Mutations in a minibinder against the Aggregatibacter hemocin immunity protein

The target is the hemocin immunity protein from Aggregatibacter, or possibly one domain of it.

Target sequence: MNGVLGPHEGKELALMLNHKKNVALFNNDLGIPAEFFPYIEQGIFVVLEQANEIYVSTDDFALINFIVYRKGYEVQAEKLRHLLAEGATDFIPEIEREIGRILGYNEQDIEFYLVNLEQHLKRREEL

Starting minibinder sequence: QKEFSFFHYHFLRILILKRLKKLKTKKAKKAFKYYAKKAIEILRKNPDEALDFIARIFKEILKSE

Modelled complex:
Amino acid sequence: MNGVLGPHEGKELALMLNHKKNVALFNNDLGIPAEFFPYIEQGIFVVLEQANEIYVSTDDFALINFIVYRKGYEVQAEKLRHLLAEGATDFIPEIEREIGRILGYNEQDIEFYLVNLEQHLKRREEL
Amino acid sequence: QKEFSFFHYHFLRILILKRLKKLKTKKAKKAFKYYAKKAIEILRKNPDEALDFIARIFKEILKSE
């Protein structure tokens, strides 16, 4: 049985509003979807940043994760921040599984993601 | 935003950070960061192309280091 890559893509707000997802992960490339901001302003959702210690020169290159979580899920959000830092430079399958669980992915999609990731690493000789 | 994928961006981020850690010189890191930004832009349209691109760039920068 095959899983799906990116099963929450484009659906994050709807899933969070329906309590099927309590923590979402975005980044500083495309940012947090604009539809989230009314809920963030009201305090229904909260933003926690995660960035590694990689500093860029004054021409700045930064890889920043935006953890958007439902108020009350601070423990899960902080665990996600820690896992992102712990797994920042190496593929560690159990870290990736825990990240997927916090983000509300089912186990089949998590395992499909891990299989796909492993294939990408092999193809590029990173394993 | 519809184009965001947890899998592809997260994976690319790990590869970028791992490769930055391996490079020794400030010049090489700066060059790699420039191309890493380009790979992120490519990711929006073609994830496999982005991953292939950054891998090729890394090998070239490493050889010149």
């Amino acid at each position: 049985m095959n899983g799906v890559l990116g099963p929450h893509e484009g659906k994050e707000l709807a899933l969070m509003l329906n309590h099927k997802k309590n923590v979402a992960l975005f980044n500083n490339d495309l940012g947090i979807p604009a539809e989230f901001f009314p809920y963030i302003e009201q305090g229904i959702f909260v933003v926690l940043e995660q960035a590694n210690e990689i500093y860029v020169s004054t021409d700045d290159f930064a890889l920043i994760n935006f953890i958007v979580y439902r108020k009350g899920y601070e423990v899960q959000a902080e665990k996600l921040r820690h896992l992102l830092a712990e797994g920042a430079t190496d593929f560690i399958p159990e870290i990736e599984r825990e990240i997927g669980r916090i983000l509300g992915y089912n186990e089949q999609d998590i395992e499909f993601y891990l299989v796909n990731l492993e294939q990408h690493l092999k193809r590029r000789e990173e394993l | 935003q519809k184009e965001f994928s947890f899998f592809h961006y997260h994976f690319l981020r790990i590869l970028i950070l791992k490769r930055l850690k391996k490079l020794k010189t400030k010049k090489a890191k700066k060059a790699f960061k420039y191309y890493a930004k380009k790979a992120i832009e490519i990711l929006r349209k073609n994830p496999d192309e982005a991953l292939d691109f950054i891998a090729r760039i890394f090998k070239e920068i490493l050889k010149s280091e």

All structures and binding outcomes described here are computed, and none is measured.

The first variant carries K26E, in the binder's second helix, where K26 has no steady contact with the target. Predicted binding is essentially unchanged, and the starting design is retained. E26 makes no steady contact either, which probably explains why reversing the charge matters so little.

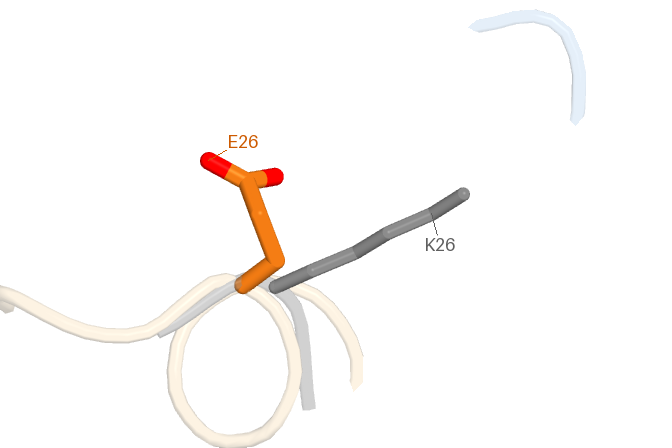
K26E, with no target residue near enough to draw; close-ups show the old side chain in gray, the new one in orange and target residues in blue. These views use one predicted model apiece and draw its polar contacts as dashes; only those that persist from model to model count as bonds in the text.

The next variant combines F4E+K26E. F4, in the binder's N-terminal loop, forms a backbone hydrogen bond with target E9, while K26 lies off the interface. The modelled interface improves, and this becomes the best design so far. E4 rests against target L5, and the hydrogen bond is gone. Since K26E alone is neutral, F4E is the likely cause, although the contacts do not show why.

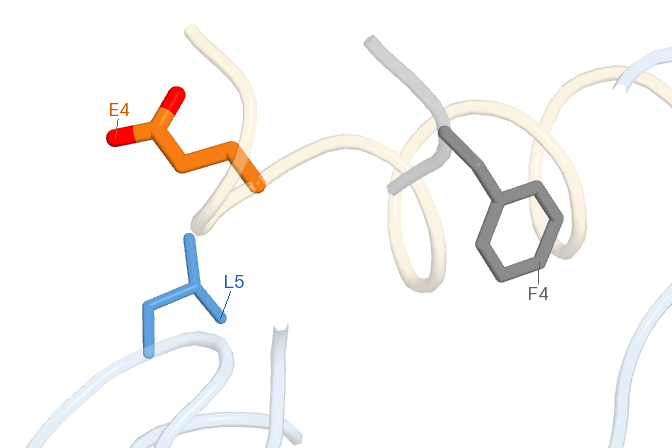
F4E beside target L5, with the old binder laid onto the new pose.

Y9K replaces a tyrosine in the binder's first helix that lies against target N27. This variant ranks lower than the best design so far. K9 forms a salt bridge with target E9, but binder R13 shifts toward target N27 and N28 and loses its hydrogen bonds to Q50 and N52. The new charge pair apparently cannot make up for losing the ring and disturbing these bonds.

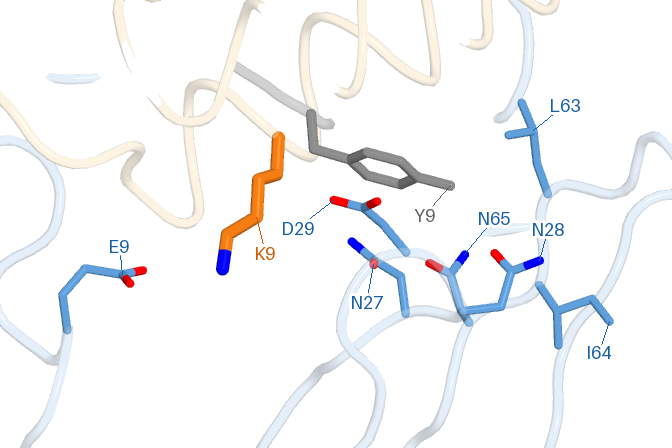
Y9K with target E9, N27, N28, D29, L63, I64 and N65.

Q1M+E3I alters the N-terminal loop, where Q1 makes no steady contact and E3 touches target E9. The prediction is about level, and neither mutation is kept. Neither M1 nor I3 settles on the target, so the added hydrophobic surface seems to go unused.

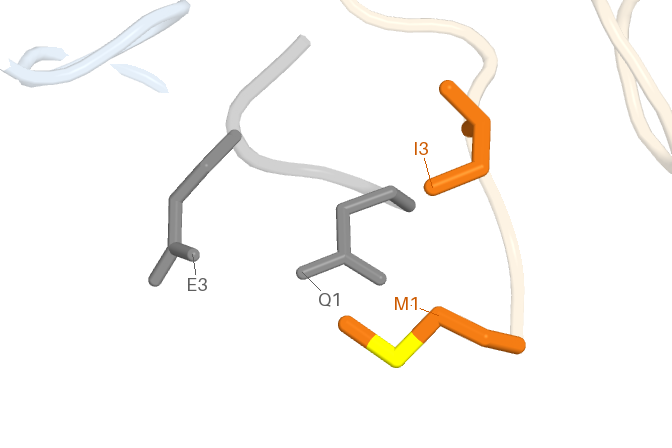
Q1M+E3I, with the old binder laid onto the new pose and no target residue near enough to draw.

In the first helix, I14S shortens a side chain that sits against the target loop of A88, T89 and D90. Predicted binding is much weaker. S14 touches only target F91, and binder L17 loses its contact with A88. A small polar residue probably cannot fill the space that the branched, nonpolar isoleucine occupies against this loop.

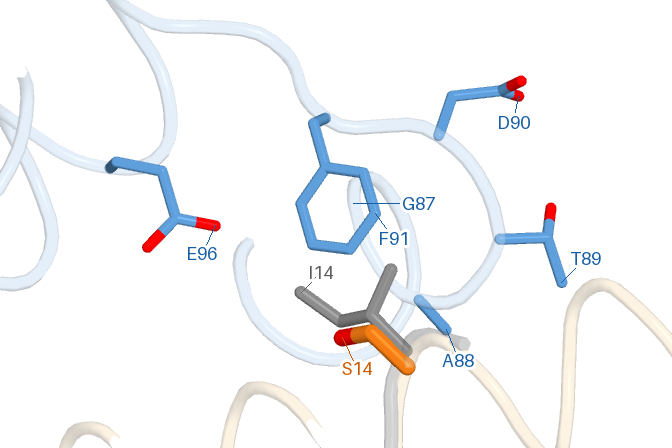
I14S with target G87, A88, T89, D90, F91 and E96.

Q1M+K21F pairs a mutation at the free N-terminus with one in the first helix, where K21 contacts target T89. The variant comes out behind in the prediction. M1 remains unengaged, while F21 leaves T89 and only grazes target I54. The lost T89 contact is the likelier cause, though K21F is not tested alone.

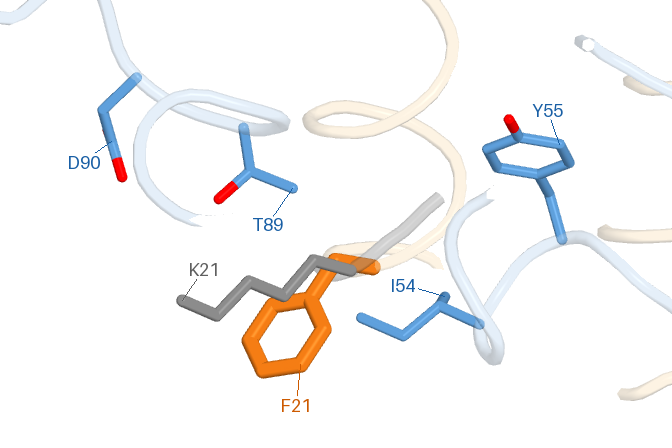
K21F with target I54, Y55, T89 and D90.

F7T+K18S+A55W spans the first and third helices. F7 lies against target G6 and Y113, K18 contacts T89, and A55 only brushes R124. Together, the mutations are expected to hurt. T7 keeps Y113 but loses G6, S18 still reaches T89, and W55 meets target E126. Shrinking the first-helix side chains may cost more than the tryptophan adds, but their effects cannot be separated.

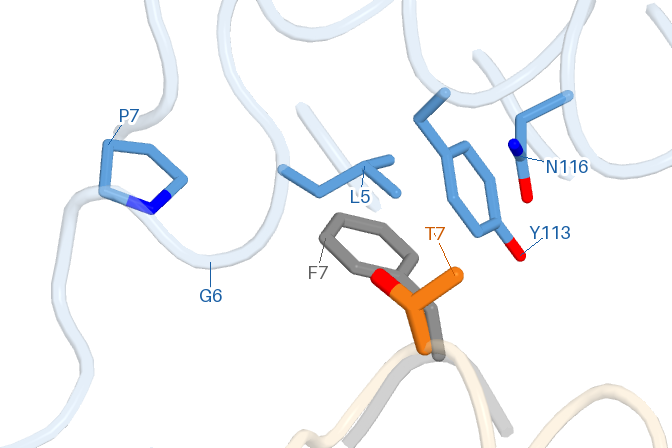
F7T with target L5, G6, P7, Y113 and N116.

K18L on its own puts a branched hydrophobic residue in place of the lysine that contacts target T89. The modelled interface deteriorates sharply. L18 moves to target D90, and binder K21 gains a salt bridge with D90 and a hydrogen bond to the T89 backbone. However, binder I14 loses its hold on A88, T89 and D90. As with I14S, a large predicted loss accompanies the loss of this packing, which suggests that new polar contacts do not replace it.

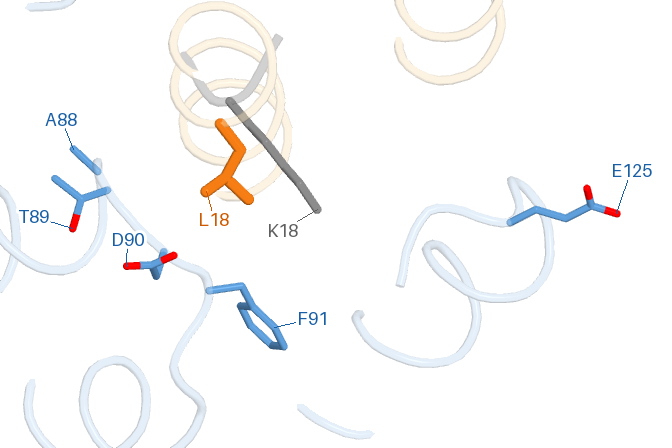
K18L with target A88, T89, D90, F91 and E125.

In K37R+D52H, the second-helix residue K37 starts against target F61, and the third-helix residue D52 forms a salt bridge with target R124. Predicted binding is weaker. R37 preserves the F61 contact, whereas H52 has no steady partner. Removing the negative charge opposite R124 is a plausible cause, although the arginine may contribute.

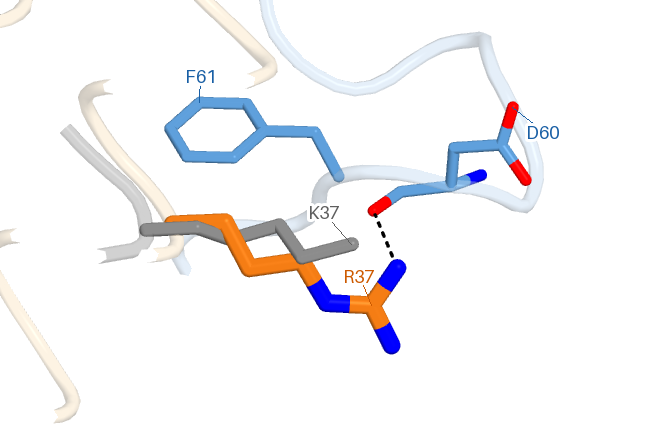
K37R with target D60 and F61.

F11W enlarges a first-helix ring that sits on L117, H120 and L121 of a target helix. The variant ranks higher and becomes the best design so far. W11 keeps L117 and H120, gives up L121, and reaches target F91 and Y113, forming a hydrogen bond with the latter. Indole offers a broader surface than phenyl as well as an NH donor, and both probably suit this aromatic patch. Elsewhere, binder Y9 gains contact with target L63 and a hydrogen bond to the I64 backbone, and binder K18 pairs with target E125.

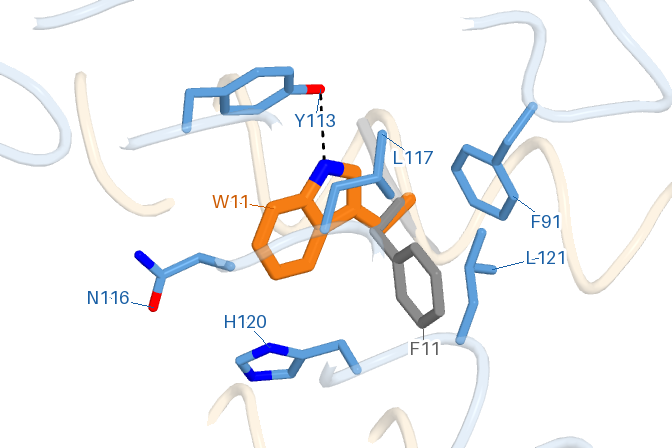
F11W with target F91, Y113, N116, L117, H120 and L121.

The following variant is E3I+F6Y. In the current pose E3 has no steady contact, and F6, in the first helix, lies against target L25 and L103. This combination falls behind in the prediction. I3 reaches target H120 and Y6 keeps both leucines, but the contacts of binder Y9 with L63, K18 with E125 and K59 with L127 disappear. A hydroxyl may be poorly accommodated among leucines, though I3 could also be shifting the pose.

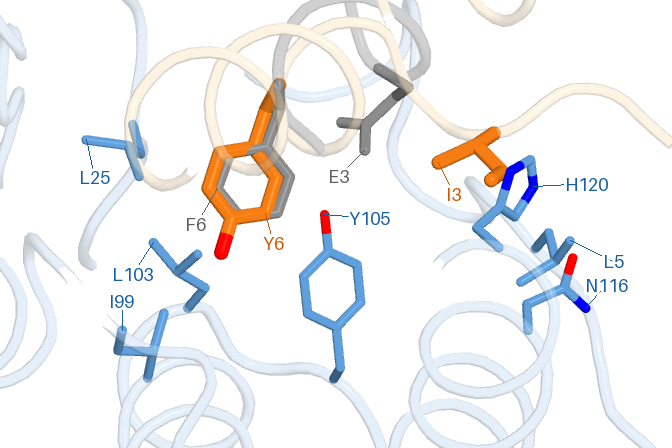
E3I+F6Y with target L5, L25, I99, L103, Y105, N116 and H120.

H10R replaces a first-helix histidine that rests against target E96 and forms a hydrogen bond with it. The mutation is expected to hurt substantially. R10 makes a salt bridge with E96, yet neighbouring binder Y9 loses its contact with target L63 and its hydrogen bonds to N28 and the I64 backbone. The longer arginine probably fits only by displacing the helix, so size appears to matter more here than complementary charge.

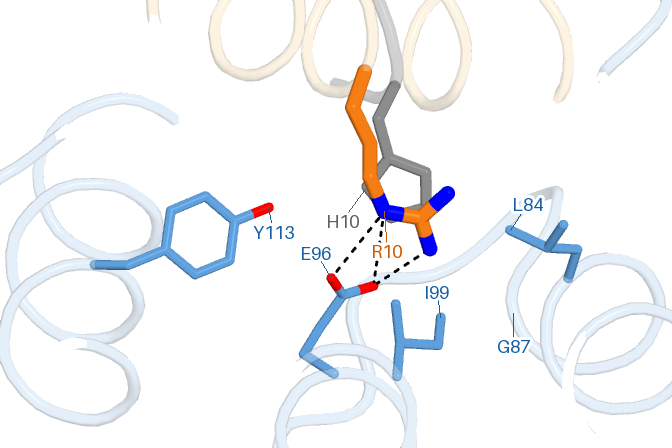
H10R with target L84, G87, E96, I99 and Y113.

Both mutations in K30Q+R44E fall in the second helix. K30 has no steady contact, while R44 lies against target D29 and L30, with a salt bridge and a hydrogen bond to D29. The ranking hardly moves, and the variant is set aside. Q30 skims target T58, and E44 stays against D29 and L30 despite the like charge of the aspartate. Either the original salt bridge contributes little, or a new one between binder K37 and target D60 offsets its loss.

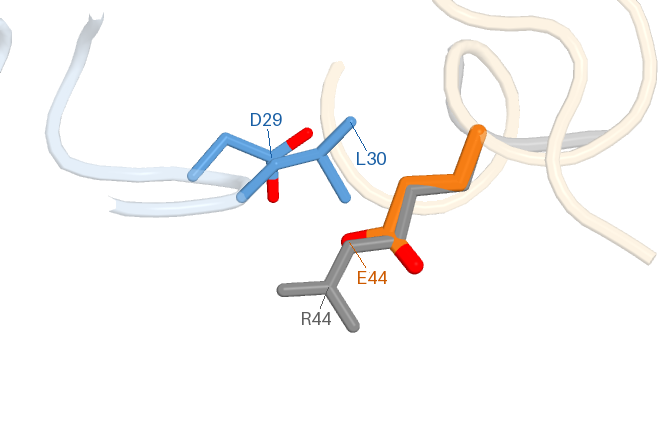
R44E with target D29 and L30.

L20K+Y34D+K59P changes a residue in each helix. L20 has no steady target contact, Y34 lightly touches target V56, and K59 rests on target L127. The variant ranks far lower. K20 forms a hydrogen bond with the backbone of target I54, but D34 and P59 have no steady partners. Binder Y9 loses its bonds to N28 and I64, and binder L17 leaves L63. A proline in a helix and charges in place of hydrophobic residues could each distort the binder, so no single mutation can be blamed.

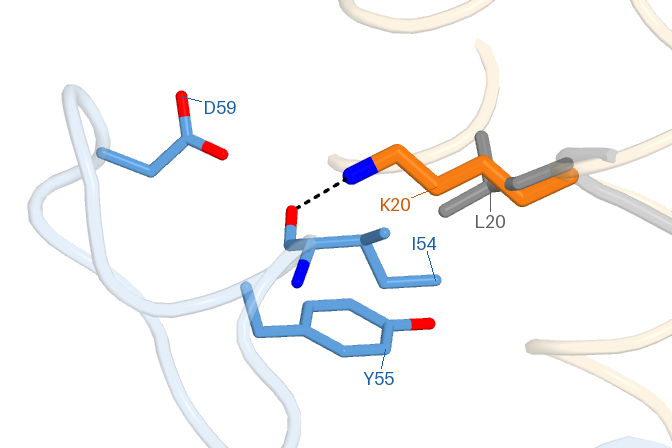
L20K with target I54, Y55 and D59.

W11T+D52E replaces the tryptophan that spans target F91, Y113, L117 and H120, along with the aspartate that pairs with target R123 and R124. The modelled interface deteriorates. T11 reaches only L117 and lacks the hydrogen bond to Y113, while E52 keeps the salt bridge with R124 alone. Threonine is probably too small to cover the aromatic patch, although D52E may share the cost.

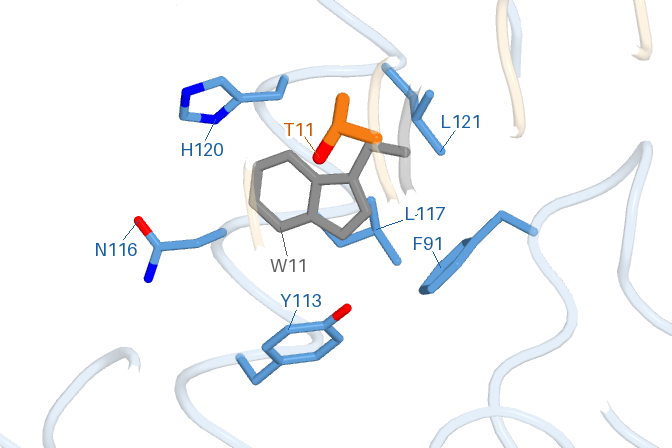
W11T with target F91, Y113, N116, L117, H120 and L121.

The next combination is F7Y+K30E+I40L. F7 contacts target L5, G6 and Y113; in the second helix, K30 has no steady partner and I40 contacts target D29 and L63. Predicted binding is stronger, and all three mutations pass into the best design so far. Y7 keeps L5 and G6 but releases Y113, and L40 trades D29 for the more hydrophobic F61 while retaining L63. E30 lies against target V56 and forms a hydrogen bond with the S57 backbone, and binder K33 also reaches V56. Closer engagement of this target loop by the second helix may explain the gain, but none of the mutations is isolated.

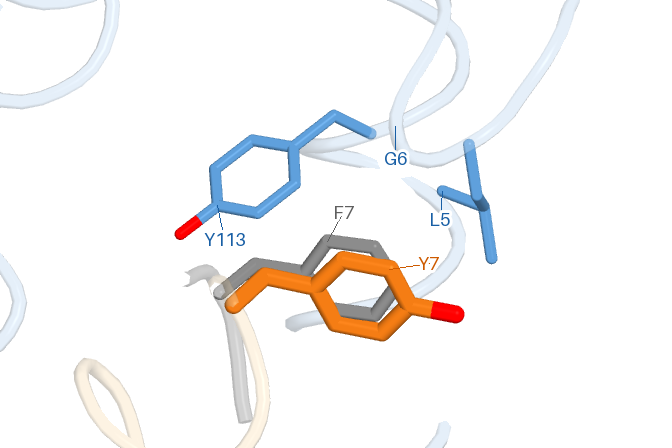
F7Y with target L5, G6 and Y113.

Y9K is tried again in this background, where Y9 contacts target N27, D29 and L63 and forms hydrogen bonds with N28 and the I64 backbone. The variant comes out far behind in the prediction. The model finds no reliable pose, so no contacts can be assigned to K9. The penalty exceeds the earlier one, perhaps because the tyrosine now supports more of the interface.

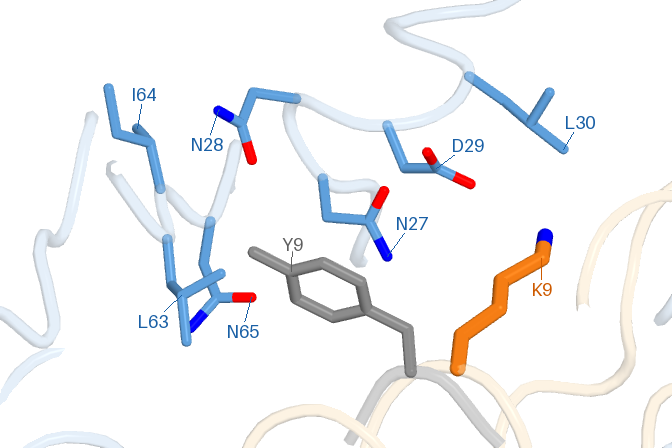
Y9K with target N27, N28, D29, L30, L63, I64 and N65.

Q1M+K2S+W11L changes two N-terminal residues without steady contacts, together with the tryptophan that covers target F91, Y113, L117 and H120. Predicted binding is much weaker. M1 reaches target L30 and S2 grazes E9, while binder E4 and S5 lose their contacts with those same residues. L11 sits on L117, H120 and L121, as the original phenylalanine does, but misses F91 and the hydrogen bond to Y113. This fits a preference for tryptophan, though the rearranged N-terminus may also contribute.

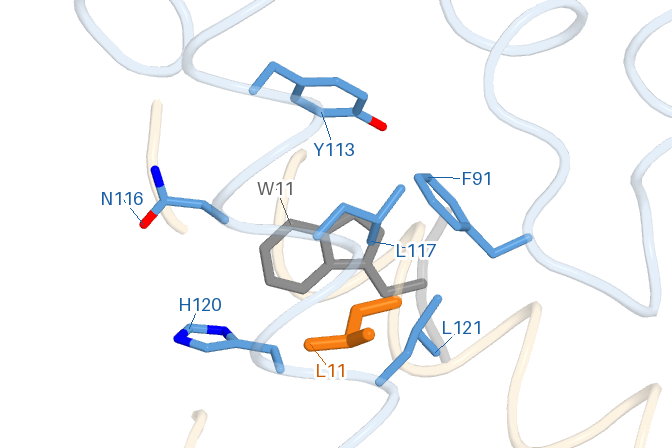
W11L with target F91, Y113, N116, L117, H120 and L121.

The best design overall carries F4E+F7Y+F11W+K26E+K30E+I40L. It ranks far higher than the starting design, and its interface is predicted with confidence.

Final minibinder sequence: QKEESFYHYHWLRILILKRLKKLKTEKAKEAFKYYAKKALEILRKNPDEALDFIARIFKEILKSE

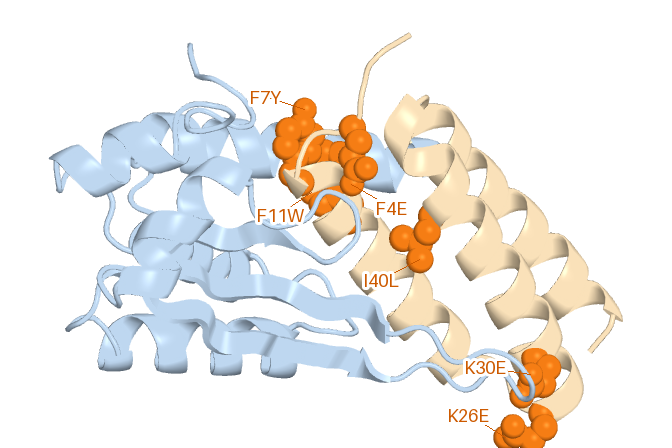
The whole final complex, with the target in pale blue, the binder in pale orange and side chains that differ from the start as orange spheres.

The predictions favor an interface built around the binder's first helix. Position 9 suits a tyrosine that lies on target N27 and L63 and bonds to N28 and the I64 backbone. Position 10 suits a compact histidine against E96, position 11 a tryptophan spanning F91, Y113, L117 and H120, and position 14 a hydrophobic side chain such as isoleucine against the A88 to F91 loop. Beside these, the best design keeps binder R13 bonded to target Q50 and N52, and binder K18 and K21 against T89.

With less certainty, because the evidence comes from combined mutations, the predictions favor phenylalanine at binder position 6, an aromatic ring at 7, glutamate at 30 near target V56 and S57, leucine at 40 against F61 and L63, and an acidic residue at 52 facing R124. Glutamate also appears preferable to phenylalanine at 4, while position 26 accepts either charge.

The predictions argue against smaller side chains at binder positions 11 and 14, leucine at 18, and probably proline in the third helix. They also disfavor lysine at 9 and arginine at 10, where a new salt bridge comes at the expense of neighbouring packing or hydrogen bonds.